User: The target is the bacterial RelE/StbE replicon stabilization toxin.

Target sequence: MTYSLKFHPDALEEWGNLPEPVKNYFKNKLEQRLENPHTPKSRLSGGYNLYKIKRMRPAFRLTYHVNDTELIVTALSVGKRDGEVYKEMLKRLNNN

Starting nanobody, numbered sequentially along the chain: DVQLVESGGGLVQPGGSLRLSCAASGFTFGEYELSWFRQAPGKEREFIGAINLVIEYIYYADSEKGRFTISRDNSKNTLYLQMNSLRPEDTAVYYCAAERQLYDPYPSSTIYWGQGTLVTVSS

Model: All structures and binding outcomes here are computational predictions, with no experimental measurements behind them.

User: Would changing the binder's leucine 102 to aspartate make a stronger or a weaker candidate for binding?

Model: Weaker, by prediction. Leu102, in CDR3, rests against the target's Phe7 and Leu12, and with aspartate no reliable pose emerges. A charge is probably costly to bury against those nonpolar side chains. The starting design remains the running best.

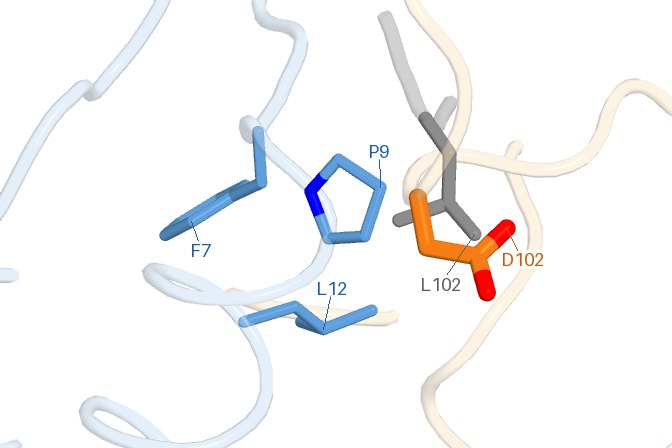
Leucine 102 to aspartate, with the old side chain gray, the new one orange, and target Phe7, Pro9 and Leu12 blue. Dashes in these pictures mark polar contacts in a single prediction; only those that persist from model to model count as bonds in the text.

User: Would isoleucine 55 to tryptophan with tyrosine 103 to leucine be preferred over the running best?

Model: No, the running best is predicted to bind better. Ile55, in CDR2, nestles among target Leu5, Trp15, Lys27 and Leu30. Tyr103, in CDR3, pairs its backbone with target Phe7 and touches Thr74 and Asn96. The variant cannot be placed with confidence. Tryptophan may be too bulky, but either substitution could be responsible.

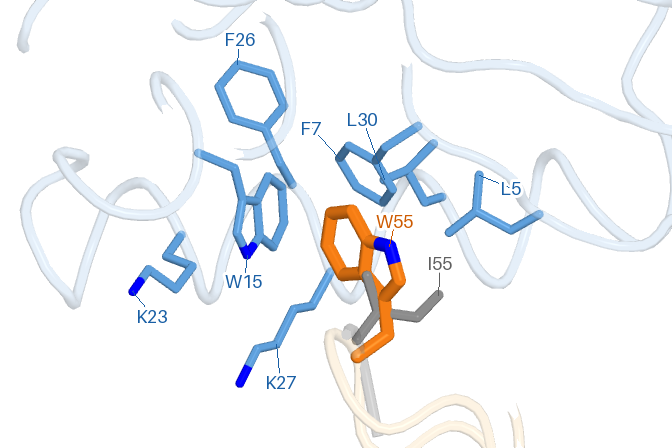
Isoleucine 55 to tryptophan, overlaid on the earlier pose near target Leu5, Trp15, Lys27 and Leu30.

User: Does isoleucine 55 to aspartate with proline 105 to glutamine bind more tightly than the running best?

Model: No, less tightly in the prediction, and its pose is uncertain. Aspartate puts a charge where Ile55 fills a largely hydrophobic patch, which plausibly hurts. Replacing CDR3's Pro105, which leans on target Asn96, may also loosen that loop.

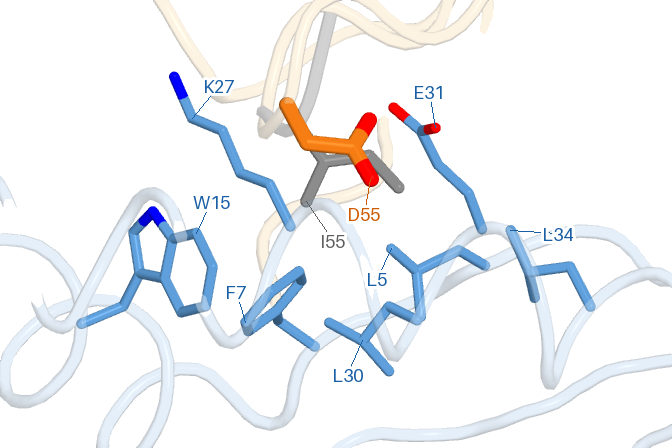
Isoleucine 55 to aspartate, overlaid on the earlier pose near target Leu5, Trp15, Lys27 and Leu30.

User: Would tyrosine 59 to phenylalanine be a stronger or a weaker candidate?

Model: Neither; predicted binding is about equal. Both rings at this CDR2 position lie against target Thr2, so the hydroxyl appears to add little. Tyr59 stays.

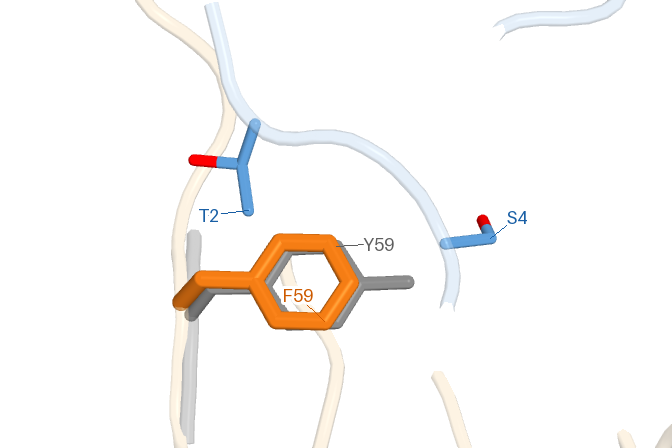
Tyrosine 59 to phenylalanine, beside target Thr2 and Ser4.

User: Would tyrosine 57 to methionine with glutamate 99 to leucine be preferred?

Model: No, the two designs are expected to bind about equally, so neither substitution is kept. In CDR2, Met57 preserves tyrosine's packing against target Glu31 and Leu34 but not its hydrogen bond to Glu35. In CDR3, Leu99 gives up a salt bridge to target Lys6. The binder's Ile55 also gains target Phe7, while its Leu102 loses target Leu12. The contacts do not explain why these losses have no net cost.

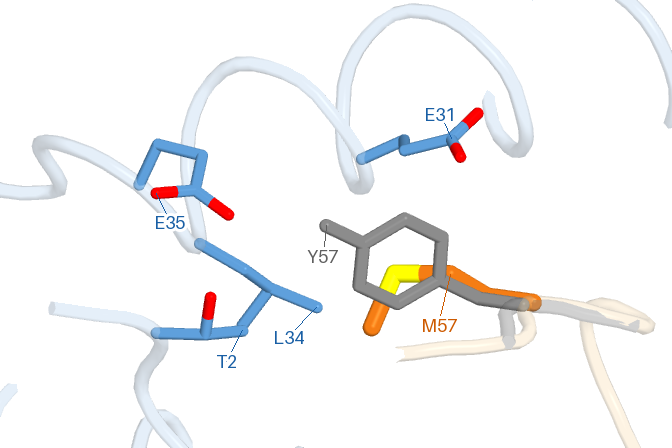
Tyrosine 57 to methionine, beside target Thr2, Glu31, Leu34 and Glu35.

User: Does asparagine 52 to arginine tighten binding?

Model: No, it is predicted to loosen it. Asn52, in CDR2, hydrogen-bonds to the backbone of target Leu5, whereas the variant has no dependable pose. A short amide probably fits this close approach better than a long, charged side chain.

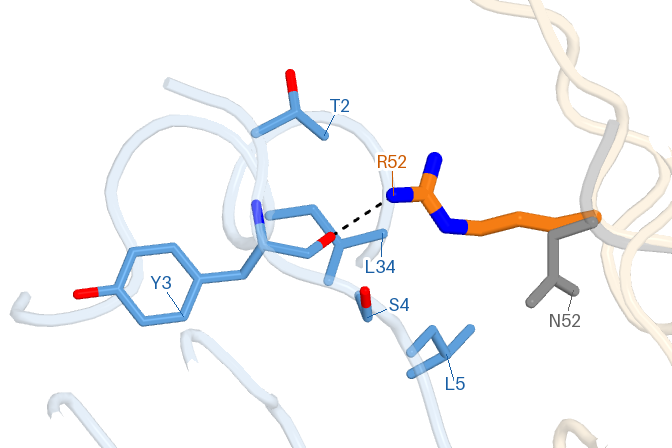
Asparagine 52 to arginine, near target Tyr3, Ser4 and Leu5.

User: Is glutamate 56 to isoleucine with tyrosine 57 to leucine a stronger or a weaker candidate?

Model: Weaker, as computed. This step removes the CDR2 groups that form a salt bridge with target Lys27 and a hydrogen bond with target Glu35, and no convincing pose remains. Losing both polar links may be too much, though their effects cannot be separated.

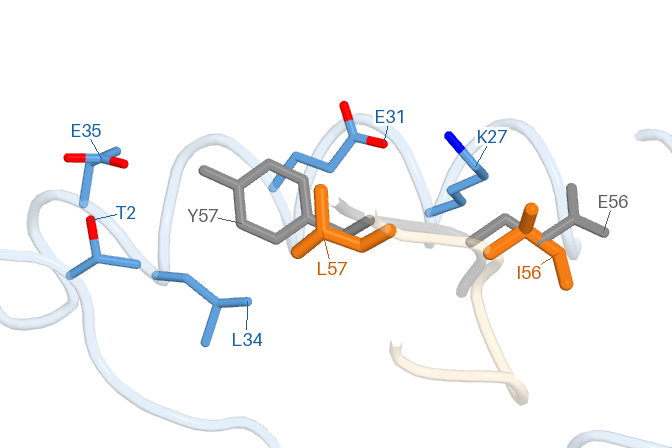
Glutamate 56 to isoleucine and tyrosine 57 to leucine, near target Lys27, Glu31, Leu34 and Glu35.

User: Would glutamate 56 to aspartate with tyrosine 57 to phenylalanine be preferred?

Model: No, predicted binding is much the same, and the running best stands. The shorter Asp56 only grazes target Lys27 and Glu31, without the salt bridge. Phe57 loses the bond to target Glu35 but sits against Thr2, Glu31 and Leu34. Retaining an acid and a ring may be what makes this pair tolerable.

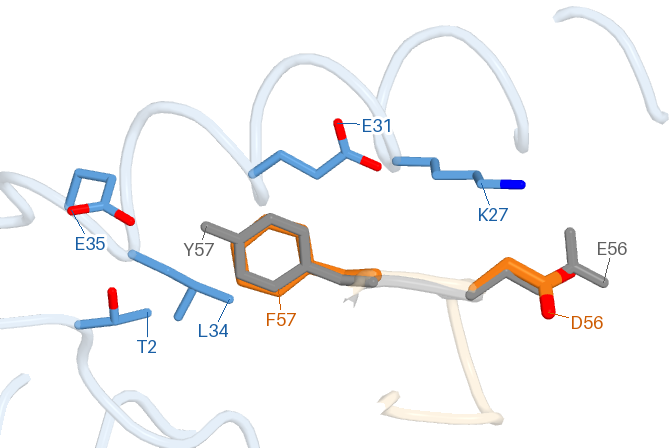
Glutamate 56 to aspartate and tyrosine 57 to phenylalanine, near target Thr2, Lys27, Glu31 and Leu34.

User: Does the glutamine 101 to valine variant bind more tightly than the running best?

Model: Yes, far more tightly by prediction, and it becomes the running best. Either residue at this CDR3 position makes a backbone hydrogen bond with Phe7, on a target strand. The binder's Tyr57 now reaches target Thr2, and its Leu102 trades target Phe7 for Pro9. These small shifts hardly explain so large a gain. Valine favors an extended backbone, so it may steady the pairing with the strand.

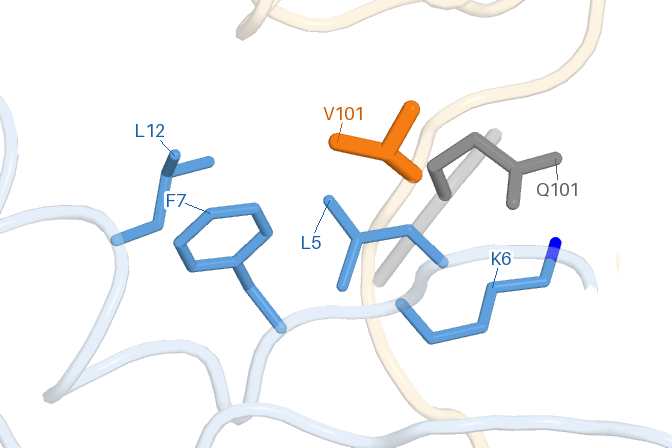
Glutamine 101 to valine, beside target Leu5, Lys6, Phe7 and Leu12.

User: Would adding tyrosine 57 to arginine and tyrosine 106 to asparagine make a stronger or a weaker candidate?

Model: Stronger, the prediction suggests, and both carry forward. Arg57 still lies along target Glu31 and Leu34, turns the hydrogen bond with Glu35 into a salt bridge, and hydrogen-bonds to Thr2 and the backbone of Tyr3. A long, positive side chain suits this acidic stretch of helix. Position 106, in CDR3, makes no lasting target contact before or after, so arginine is the likelier cause, although this step does not isolate it.

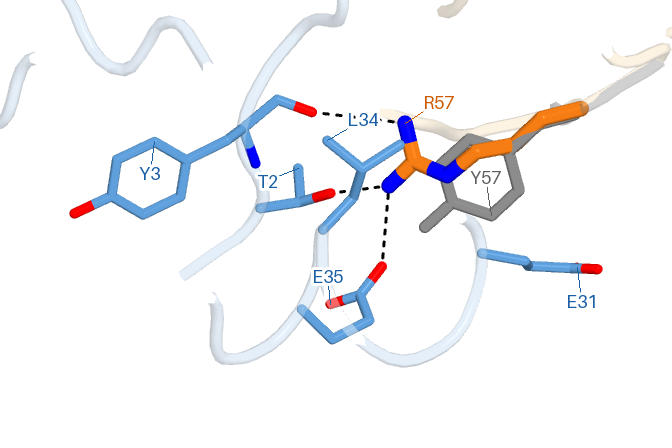
Tyrosine 57 to arginine, among target Thr2, Tyr3, Glu31, Leu34 and Glu35.

User: Would valine 101 to tryptophan be preferred over the running best?

Model: No, the running best is predicted to bind far better. Trp101 keeps the backbone bond and adds packing against target Phe7 and Leu12. However, the binder's Asn52, Val54 and Ile55 lose their contacts with target Leu5, Phe7 and Leu30, respectively. The large ring may make room for itself by displacing CDR2.

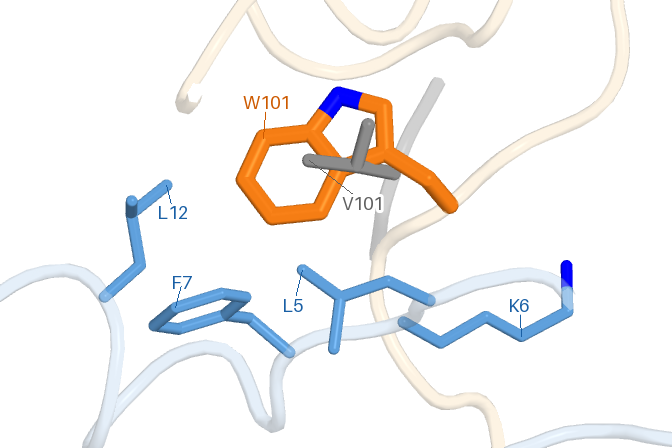
Valine 101 to tryptophan, beside target Leu5, Lys6, Phe7 and Leu12.

User: Does valine 101 to tryptophan together with proline 105 to glutamine bind more tightly than the running best?

Model: No, far less tightly as modelled. Trp101 again touches target Phe7 and Leu12, and Gln105 adds hydrogen bonds to target Asn96 and the Asn95 backbone. Among other shifts, the binder's Arg57 loses its bonds to target Thr2 and Tyr3, and its Asp62 approaches the like-charged target Glu35. New local contacts apparently cannot offset the disruption elsewhere.

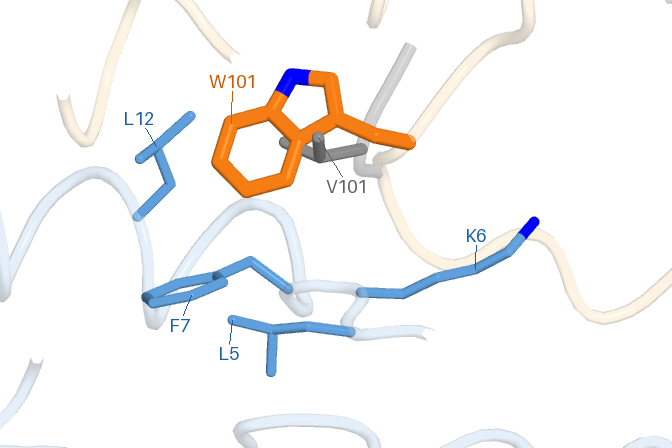
Valine 101 to tryptophan in the paired variant, near target Leu5, Lys6, Phe7 and Leu12.

User: Would valine 54 to phenylalanine with arginine 57 to tyrosine be stronger or weaker?

Model: Much weaker, by prediction. Phe54, in CDR2, meets the same target residues as valine: Phe7, Leu12 and Trp15. Tyr57 gives up arginine's bonds to target Thr2 and Tyr3 and holds Glu35 by only a hydrogen bond. The binder's Glu56 also loses its salt bridge to target Lys27. Crowding at 54 and the lost charge at 57 could both contribute.

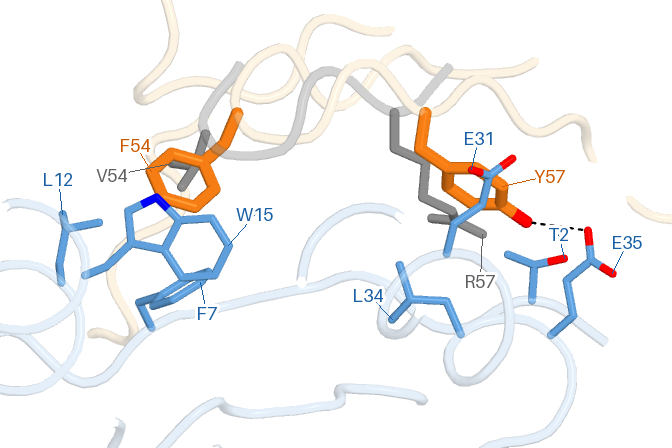
Valine 54 to phenylalanine and arginine 57 to tyrosine, near target Phe7, Leu12, Trp15 and Glu35.

User: Would valine 101 to tyrosine with tyrosine 103 to isoleucine be preferred?

Model: No, the running best is expected to bind far better. Both positions keep their backbone bonds to target Phe7, and Ile103 touches target Phe7, His8, Thr74 and Asn96. Yet the binder's Asn52 lets go of target Leu5, as it does with tryptophan alone at 101. That hints at excess bulk again, without clearing isoleucine.

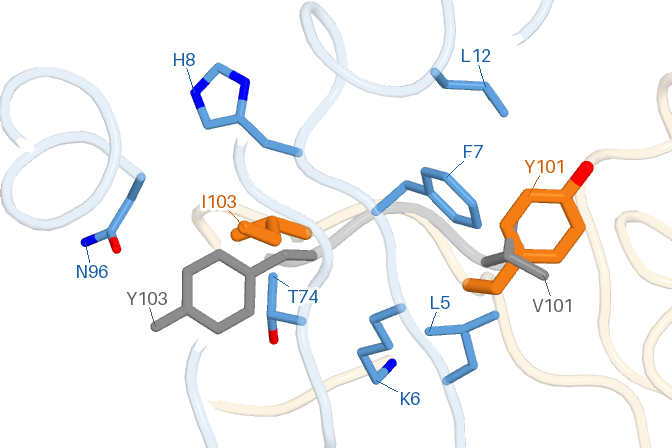
Valine 101 to tyrosine and tyrosine 103 to isoleucine, near target Phe7, His8, Thr74 and Asn96.

User: Does valine 54 to methionine with arginine 57 to aspartate bind more tightly?

Model: No, predicted binding is far looser. Met54 keeps valine's partners, but Asp57 loses arginine's hydrogen bonds and salt bridge and brings a negative charge close to target Glu31. The binder's Asn52 and Glu56 also lose their links to target Leu5 and Lys27. Repulsion is a plausible cause, though methionine may share the blame.

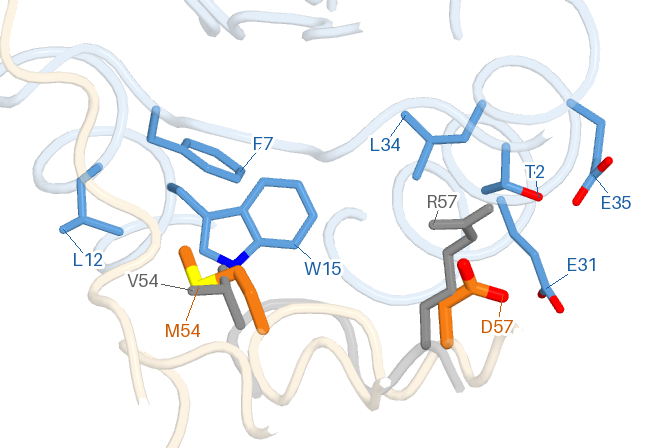
Valine 54 to methionine and arginine 57 to aspartate, near target Phe7, Trp15, Glu31 and Glu35.

User: Would glutamate 99 to aspartate with arginine 100 to serine be a stronger or a weaker candidate?

Model: Stronger, as computed, so both CDR3 substitutions join the running best. Position 99 keeps its salt bridge to target Lys6, position 100 keeps its backbone hydrogen bond to that lysine, and Val101 now also presses against target Phe7. Smaller side chains may let the loop settle closer, and removing a positive charge near the lysine may help. Neither substitution can be credited alone.

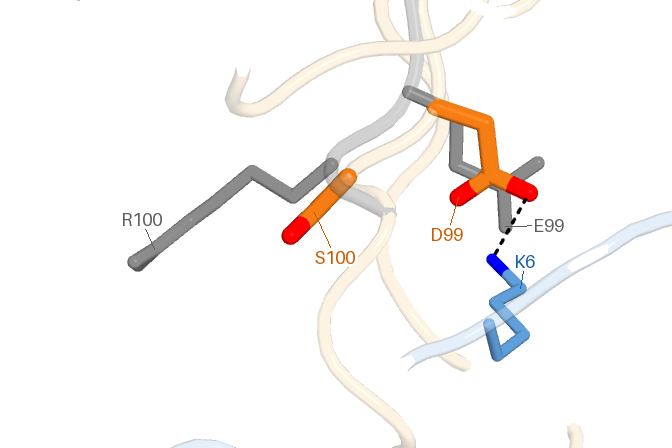
Glutamate 99 to aspartate and arginine 100 to serine, beside target Lys6.

User: Would valine 101 to isoleucine with tyrosine 103 to asparagine be preferred?

Model: No, the running best binds better in the prediction. The backbone bonds to target Phe7 survive, and Ile101 additionally reaches target Leu12, but Asn103 loses target Asn96 while keeping Thr74. The cost could come from the missing ring, the larger residue at 101, or both.

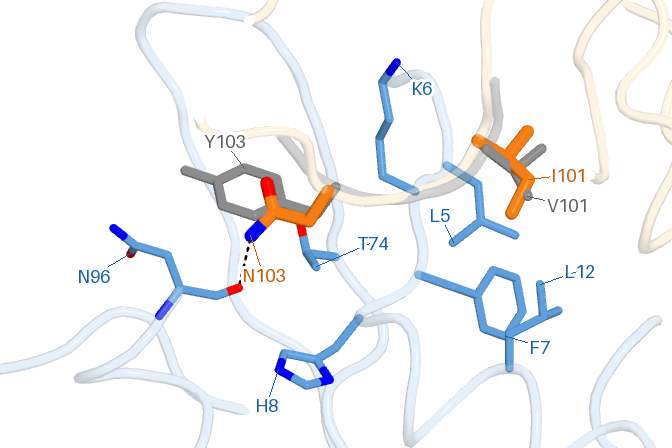
Valine 101 to isoleucine and tyrosine 103 to asparagine, near target Phe7, Leu12, Thr74 and Asn96.

User: Does the arginine 57 to glycine variant bind more tightly than the running best?

Model: No, less tightly by prediction. Glycine merely brushes target Glu31, giving up the links to Thr2, Tyr3, Leu34 and Glu35, and the binder's Val101 loses its packing against target Phe7. As a lone substitution, this supports a contribution from arginine's side chain, though glycine's flexibility may matter too.

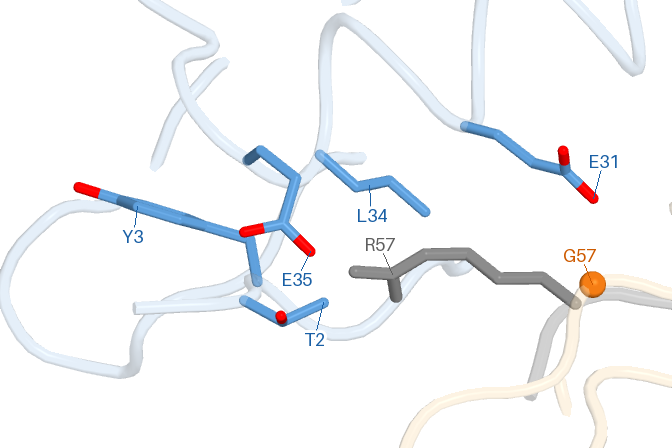
Arginine 57 to glycine, among target Thr2, Tyr3, Glu31, Leu34 and Glu35.

User: Which design is best overall?

Model: It combines glutamine 101 to valine, tyrosine 57 to arginine, tyrosine 106 to asparagine, glutamate 99 to aspartate and arginine 100 to serine. It is predicted to bind far better than the starting nanobody, and its interface is modelled with confidence.

Final sequence: DVQLVESGGGLVQPGGSLRLSCAASGFTFGEYELSWFRQAPGKEREFIGAINLVIERIYYADSEKGRFTISRDNSKNTLYLQMNSLRPEDTAVYYCAADSVLYDPNPSSTIYWGQGTLVTVSS

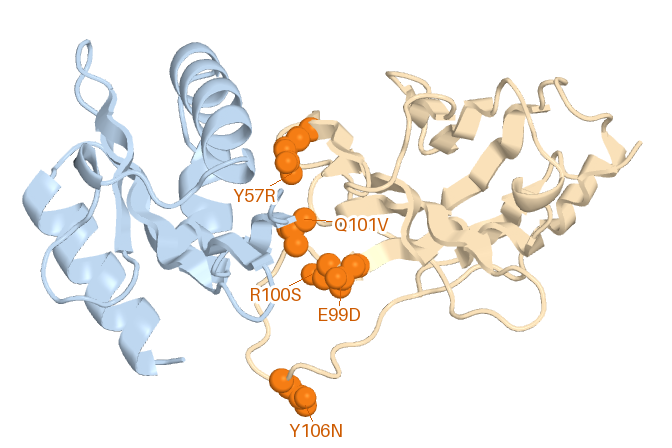
The whole final complex, with the target pale blue, the binder pale orange and side chains that differ from the start as orange spheres.

User: What does this target want from a binder?

Model: The predictions favor a CDR3 whose backbone pairs with target Phe7 through positions 101 and 103. Compact valine does best at 101, and is the only substitution shown to give a large gain by itself. Around it, the favored design has hydrophobic Leu102 against target Pro9 and Leu12, aromatic Tyr103 against target Thr74 and Asn96, and the short pair Asp99 and Ser100 at target Lys6.

In CDR2, they favor modest hydrophobic side chains, Val54 and Ile55, around target Trp15, with Asn52 bonding to the target's Leu5 backbone. Arginine suits position 57, where it reaches target Glu35, Thr2 and Tyr3. Glu56 pairs with target Lys27, although aspartate is tolerated alongside Phe57, and position 59 accepts tyrosine or phenylalanine.

They disfavor aspartate at 102, arginine at 52, glycine at 57 and tryptophan at 101. Paired substitutions also caution, less directly, against acids at 55 or 57 and larger residues at 54, 55 or 101. Extra contacts alone are a poor guide, since a bulky side chain can touch more of the target while predicted binding falls.